The target was a bacterial DUF1353 domain-containing protein, with this sequence: MWITDVHVTDVDGSFGDFMLEEALVYMDGNDKEWITPPLFVSDLSSIPALLRPFIPKTILGKAPWLHDYLYRTQPEGVTRKRADQLFKEGALDEGMPHWKSHIMYRGLRLGGWMAWRKNKKLISSGVA

The starting nanobody, numbered sequentially along its chain, was: EVQLVESGGGLVQAGGSLRLSCVASGITLGDHQLAWYRQPPGNERDWVATIYGGKTAYADSVKGRFTVSRDNAKNTLYLQMNSLEPEDTATYYCWDYVAQIWGQGTLVTVSS

In silico complex, binder last:
Amino acid sequence: MWITDVHVTDVDGSFGDFMLEEALVYMDGNDKEWITPPLFVSDLSSIPALLRPFIPKTILGKAPWLHDYLYRTQPEGVTRKRADQLFKEGALDEGMPHWKSHIMYRGLRLGGWMAWRKNKKLISSGVA
Amino acid sequence: EVQLVESGGGLVQAGGSLRLSCVASGITLGDHQLAWYRQPPGNERDWVATIYGGKTAYADSVKGRFTVSRDNAKNTLYLQMNSLEPEDTATYYCWDYVAQIWGQGTLVTVSS
């Protein structure tokens, strides 16, 4: 269940980049709260290009923001599969048809690994 | 070698204050999107504060008590923590969204 709406602004000099003005909050089926912080900047690149026509063309789609945040930060205990499941769950909760959300999920499972791997290589951990 | 190193943690009484520092080496923080996170004992790492583009944002639990800032001349991110509560006890980490790098963490313990 989405607790908040998406509020974004353009980022100057960067075509396709947007910044969250307010936190985006999703409550999953286990009552866990997923927060995408304010001031997070994204072009939603965690979603393979072939799948983007299935996403609402507005930048106000909620599930793509949470998904990109999870791909970029890869929090402890969060797998790529879980991040893709949260996309499907969040998309259904914002009104995406079941057939479309399923296609999106399958596409993310097949094609999202490149974005995940790229981000994982960039991430360095300071946690001992 | 690219590193973020946090410091300034310690034991403090409830109602007290601490200032955390996060010094970067091997990279220039510049106008990077930067954040503080914290991980309470036995719990997941939670977002605390972000600074980007002259703007700051805070988690509801710390709003009005914590202030994030940076000094680009010193390549350092700061977190000023006032009116500390026992619930603020955690290991605090800095995070650079651009470099995608975590610091090692600094422990803050707030006693009642």
């Amino acid at each position: 269940m989405w607790i908040t709406d998406v509020h974004v602004t353009d980022v100057d000099g960067s075509f396709g980049d947007f910044m969250l003005e307010e936190a985006l909050v999703y409550m999953d089926g286990n009552d866990k709260e997923w927060i995408t912080p304010p001031l997070f900047v994204s072009d939603l690149s965690s979603i393979p290009a072939l799948l983007r026509p299935f996403i609402p063309k507005t930048i106000l789609g909620k599930a793509p923001w949470l998904h990109d945040y999870l791909y970029r930060t890869q929090p402890e205990g969060v797998t790529r599969k879980r991040a893709d499941q949260l996309f499907k769950e969040g998309a259904l909760d914002e009104g995406m048809p079941h057939w479309k959300s399923h296609i999106m999920y399958r596409g993310l499972r097949l094609g999202g690994w490149m974005a995940w791997r790229k981000n994982k290589k960039l991430i360095s951990s300071g946690v001992a | 070698e690219v590193q973020l190193v946090e410091s300034g943690g310690g034991l403090v009484q409830a109602g007290g204050s601490l200032r955390l520092s996060c010094v970067a080496s091997g990279i220039t923080l510049g106008d990077h999107q930067l954040a503080w996170y914290r991980q309470p004992p036995g719990n997941e790492r939670d977002w605390v504060a972000t600074i980007y583009g002259g703007k700051t944002a805070y988690a509801d639990s710390v709003k009005g008590r914590f202030t994030v800032s940076r000094d680009n001349a010193k390549n350092t991110l700061y977190l000023q923590m006032n009116s500390l509560e026992p619930e603020d006890t955690a290991t605090y980490y800095c995070w650079d969204y651009v470099a995608q790098i975590w610091g090692q963490g600094t422990l803050v313990t707030v006693s009642s």

All structures were computed rather than measured, and every effect on binding reflects how a prediction model rated the interface.

The first mutant combined T50V, Y52W and Q100Y, and computed binding went down. In the binder's CDR2, Thr50 had rested against target Leu39, and Tyr52 against Met19 and Val41. Gln100 in CDR3 had hydrogen-bonded to target Asn119 and the Arg72 backbone. The mutant could not be placed reliably, leaving the responsible substitution unidentified.

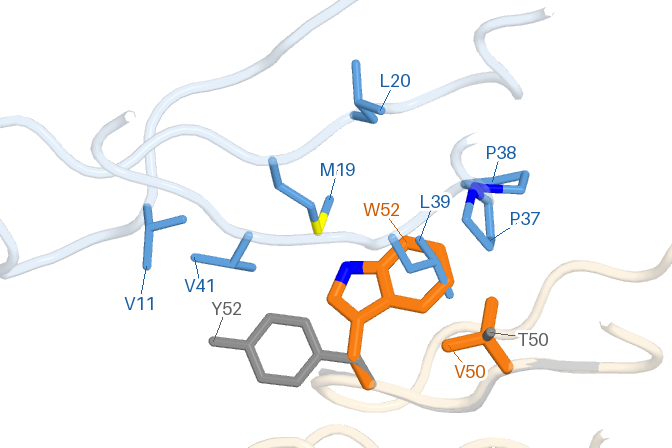
Y52W and T50V are overlaid on the parent pose near target Met19, Leu39 and Val41, with old side chains gray, new ones orange and target residues blue. Only one of the repeated predictions is pictured each time, with dashes for its possible hydrogen bonds; the description keeps to bonds found in a majority of the models.

K55R with Y97F was superior by the score and became the parent sequence. In CDR2, Arg55 kept the lysine's contact with target Leu39 and added a salt bridge to Glu21, perhaps through the longer reach of its guanidinium group. In CDR3, Phe97 retained the contact with target Phe40 and gained one with Tyr69. Dropping the hydroxyl may suit these aromatic surroundings, although either substitution could account for the gain.

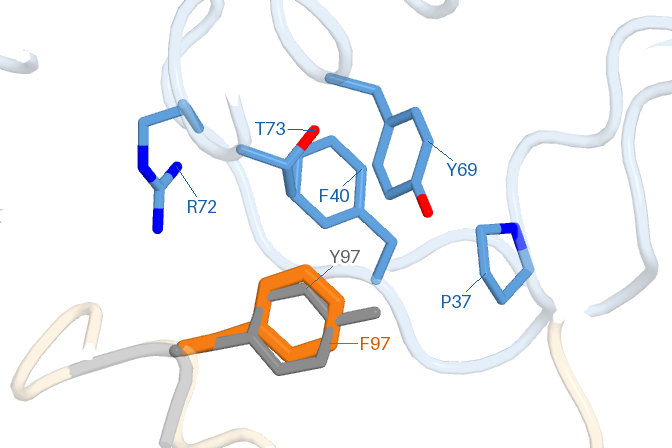
Y97F is shown with target Phe40, Tyr69, Arg72 and Thr73.

Pairing Q33Y with the reversion R55K was predicted to diminish binding sharply, and no dependable pose emerged. Gln33 in CDR1 had hydrogen-bonded to the backbone of target Leu39 and Val41, a role that a bulky tyrosine would struggle to copy. Since Lys55 had been tolerated in the starting design, Tyr33 was the likelier cause, though the bridge to Glu21 was also at stake.

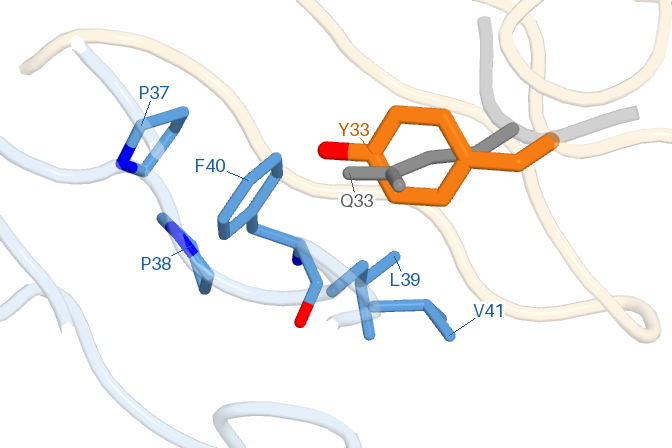
Q33Y appears beside target Leu39, Phe40 and Val41.

With R55W alone, computed binding fell steeply. The model could not settle on a position for the binder. Tryptophan has no positive charge to offer target Glu21, and its rigid ring may fit poorly where the flexible arginine lay along Leu39.

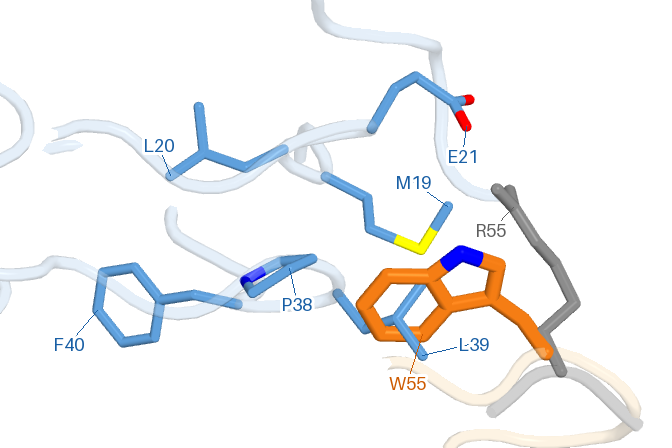
R55W is overlaid on the parent pose near target Glu21 and Leu39.

The CDR2 mutant carrying Y52R and A57P was inferior by the score, and its placement was uncertain. Tyr52 had covered target Met19, Leu39 and Val41, while Ala57 had nestled against Pro38 and Leu39. A charge on that nonpolar patch could have been unfavorable, as could the backbone constraint of proline.

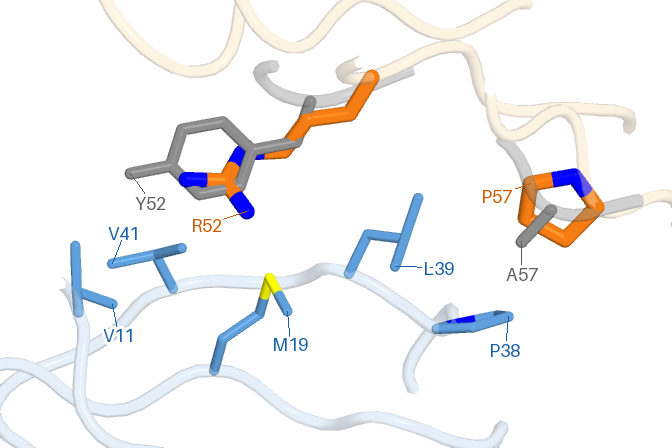
Y52R and A57P are shown with target Met19, Pro38, Leu39 and Val41.

Y52T left computed binding essentially unchanged, and the parent sequence was retained. Thr52 still touched target Met19 but gave up packing against Leu39 and Val41, forming a hydrogen bond to the Leu39 backbone instead. The polar contact apparently made up for the missing ring.

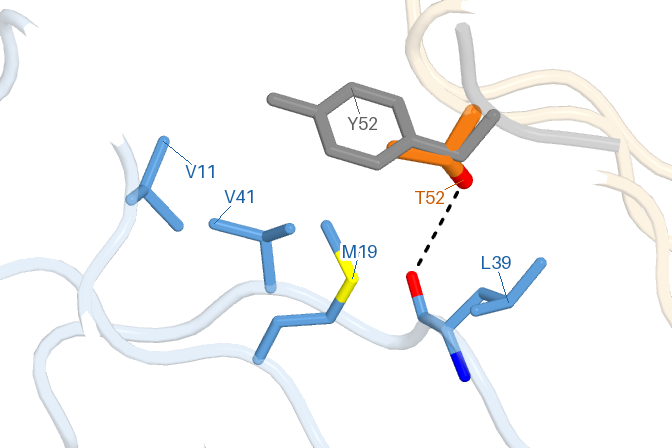
Y52T appears among target Val11, Met19, Leu39 and Val41.

When Y52V was combined with T56I, computed binding went down and the pose became unreliable. Valine resembles threonine in shape but lacks the hydroxyl, so it may have given up the ring's packing without a compensating hydrogen bond. Thr56 in CDR2 had only grazed target Leu39, but an effect of isoleucine there could not be excluded.

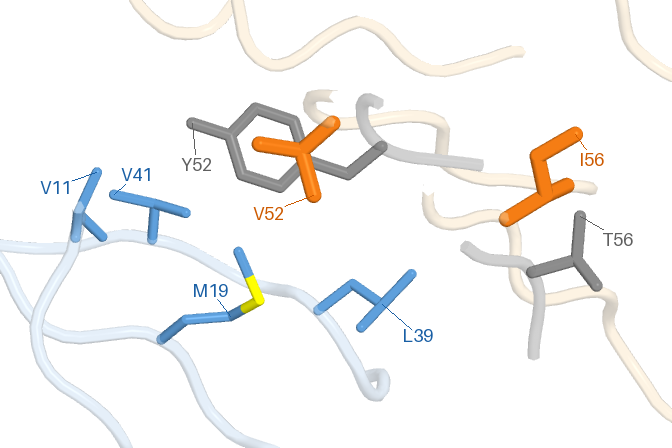
Y52V and T56I are shown near target Met19, Leu39 and Val41.

The single substitution T50I was predicted to diminish binding greatly. Thr50 had sat against target Leu39, and no convincing complex formed with isoleucine in its place. Although a hydrocarbon would seem a natural partner for leucine, this position may depend on threonine's particular size and polarity.

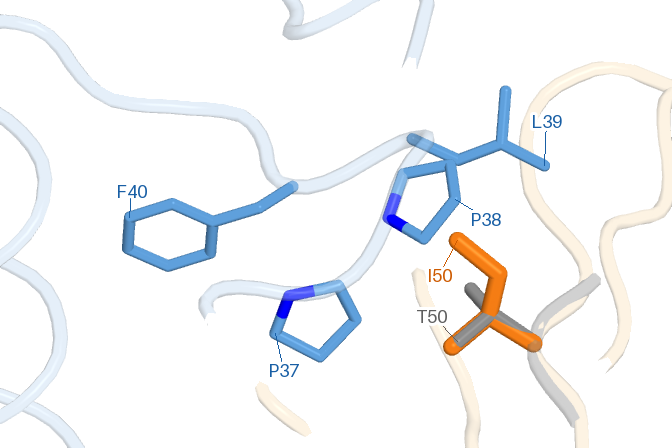
T50I is overlaid on the parent pose beside target Pro38 and Leu39.

Y52V together with R55Y proved far inferior by the score. The mutant, which had no well-defined pose, lacked both the ring that had covered target Met19 and Val41 and the charge that had paired with Glu21. Their separate costs were unresolved.

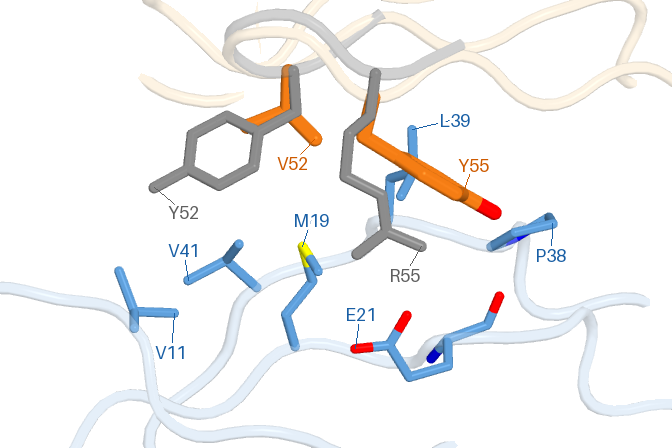
R55Y and Y52V are overlaid on the parent pose near target Met19, Glu21, Leu39 and Val41.

For R55K, A57D and I101P together, computed binding dropped heavily, and the binder's position was left in doubt. Asp57 would bring a carboxylate to nonpolar target Pro38 and Leu39, while Lys55 had not bridged to Glu21 in the starting design. Proline might also have distorted CDR3, where Ile101 had touched target Gly126.

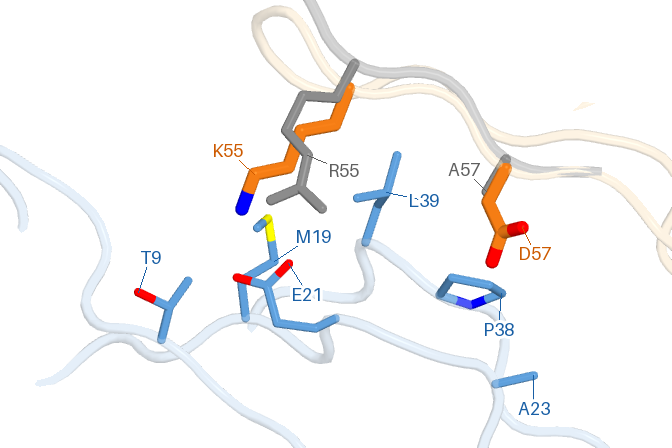
A57D and R55K are overlaid on the parent pose near target Glu21, Pro38 and Leu39.

T50S with A57L was predicted to diminish binding severely and gave no trustworthy pose. Both original residues had contacted target Leu39. Serine removed a methyl group from that junction and leucine added bulk beside target Pro38, so either a gap or crowding could have been responsible.

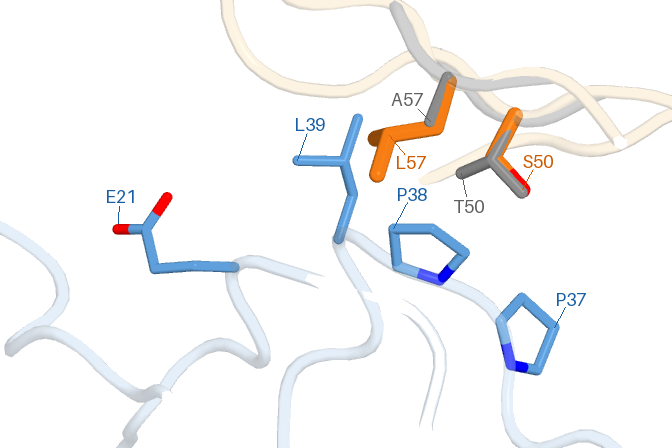
A57L and T50S are overlaid on the parent pose beside target Pro38 and Leu39.

Q100L was predicted to boost binding and was carried forward. Gln100 had hydrogen-bonded to target Asn119 and the Arg72 backbone while touching Leu122, whereas Leu100 simply packed against Asn119 and Leu122. Nonpolar contact with this helical surface seemed worth more than the hydrogen bonds, perhaps because an amide must shed water to form them. The gain came even though binder Gln33 lost its contacts with target Leu39 and Phe40, and Ile101 moved off Gly126.

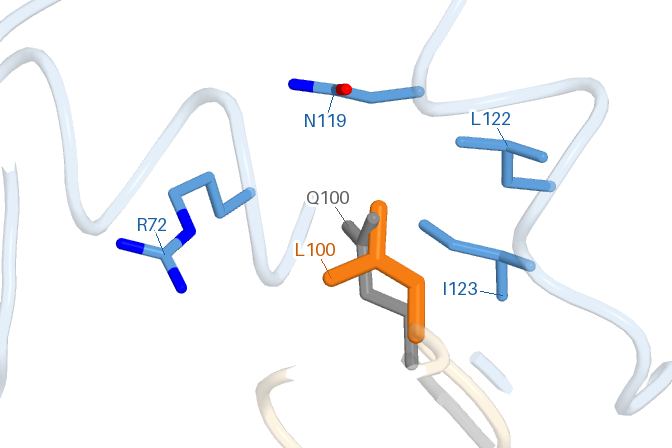
Q100L is shown with target Arg72, Asn119, Leu122 and Ile123.

Introducing T50E, W95D and F97E sent computed binding far down, with no credible placement. In CDR3, Trp95 had lain against target Thr73 and Ile123, and Phe97 against Phe40 and Tyr69. Exchanging these rings and Thr50 for acids probably removed packing and made burial costly, since carboxylates prefer water.

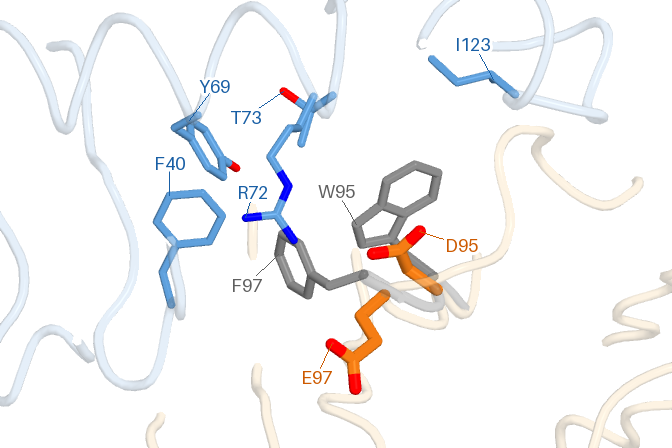
F97E and W95D are overlaid on the parent pose near target Phe40, Tyr69, Thr73 and Ile123.

The mutant bearing R55Y and W95N was far inferior by the score and could not be positioned with confidence. Tyrosine could not reproduce the salt bridge to target Glu21, and a small, polar asparagine was unlikely to cover Thr73 and Ile123 as tryptophan had. Either loss might have sufficed.

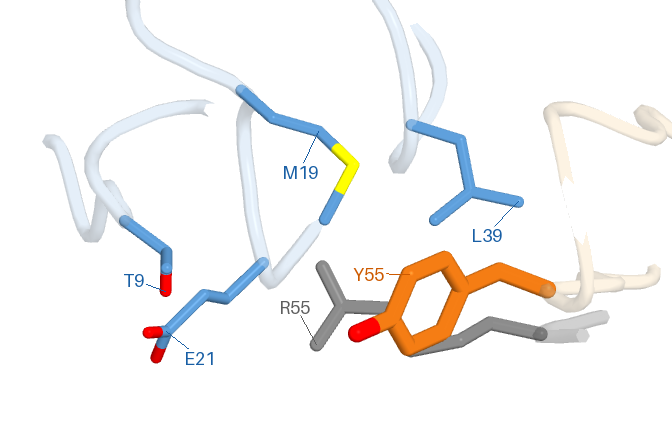
R55Y appears with target Met19, Glu21 and Leu39.

With G30S and Q33N in CDR1, computed binding went up, and this mutant became the parent sequence. Asn33 kept the contacts with target Val41 and restored the hydrogen bond to the Leu39 backbone, suggesting that the shorter amide fitted this strand well. Binder Leu100 also gained contact with target Arg72, and Ile101 returned to Gly126. Position 30 made no lasting contact before or after, though serine could have contributed through loop shape.

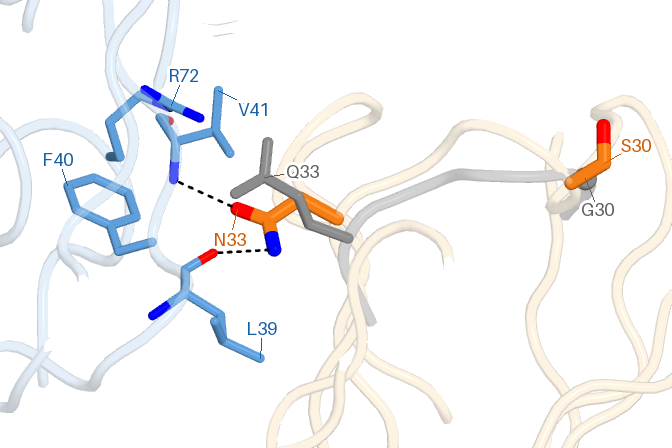
Q33N and G30S are shown near target Leu39, Phe40 and Val41.

The combination of D31G in CDR1 with V98D and I101A in CDR3 was predicted to boost binding and was kept. Positions 31 and 98 had no persistent target contact in either form, and Ala101 gave up the contact with target Gly126. The contacts did not explain the improvement.

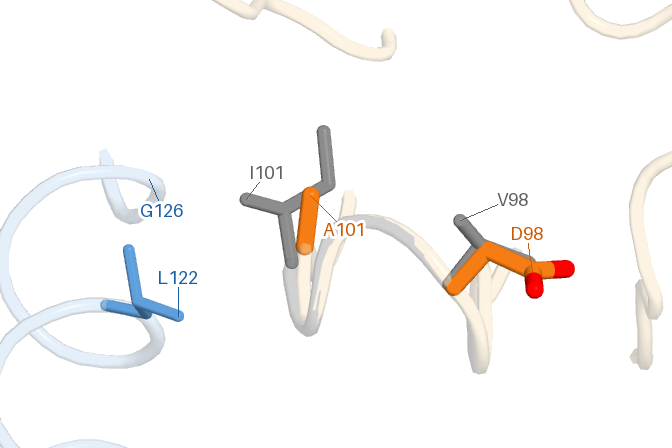
I101A and V98D are shown with target Leu122 and Gly126.

This mutant was the best overall, far superior to the starting design by the score and with a confidently predicted interface: EVQLVESGGGLVQAGGSLRLSCVASGITLSGHNLAWYRQPPGNERDWVATIYGGRTAYADSVKGRFTVSRDNAKNTLYLQMNSLEPEDTATYYCWDFDALAWGQGTLVTVSS

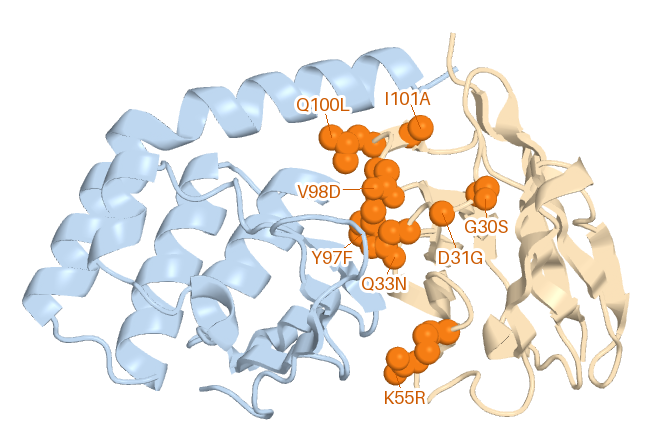
The final complex is shown with the target pale blue, the binder pale orange and side chains that differ from the start as orange spheres.

Along the target strand from Leu39 to Val41, the predictions favored a short amide, binder Asn33, to bond with the backbone, and compact Thr50 and Ala57 against Leu39. Position 52 accepted either tyrosine for packing or threonine for hydrogen bonding, while Arg55 supplied a positive partner for target Glu21. The target's helical surface was best served by nonpolar binder residues: Trp95 against Thr73 and Ile123, Phe97 against Tyr69 and neighboring Phe40, and Leu100 against Arg72, Asn119 and Leu122. Framework contacts, never varied, completed the interface, with binder Tyr37 bonding to target Tyr69, Glu44 pairing with Lys32, and Trp47 resting on Pro37 and Pro38.

The predictions argued most directly against isoleucine at binder position 50 and tryptophan at 55. Evidence from combined substitutions also discouraged bulk at 33 or 57, charges against the nonpolar patches, and loss of the aromatic rings at 95 and 97.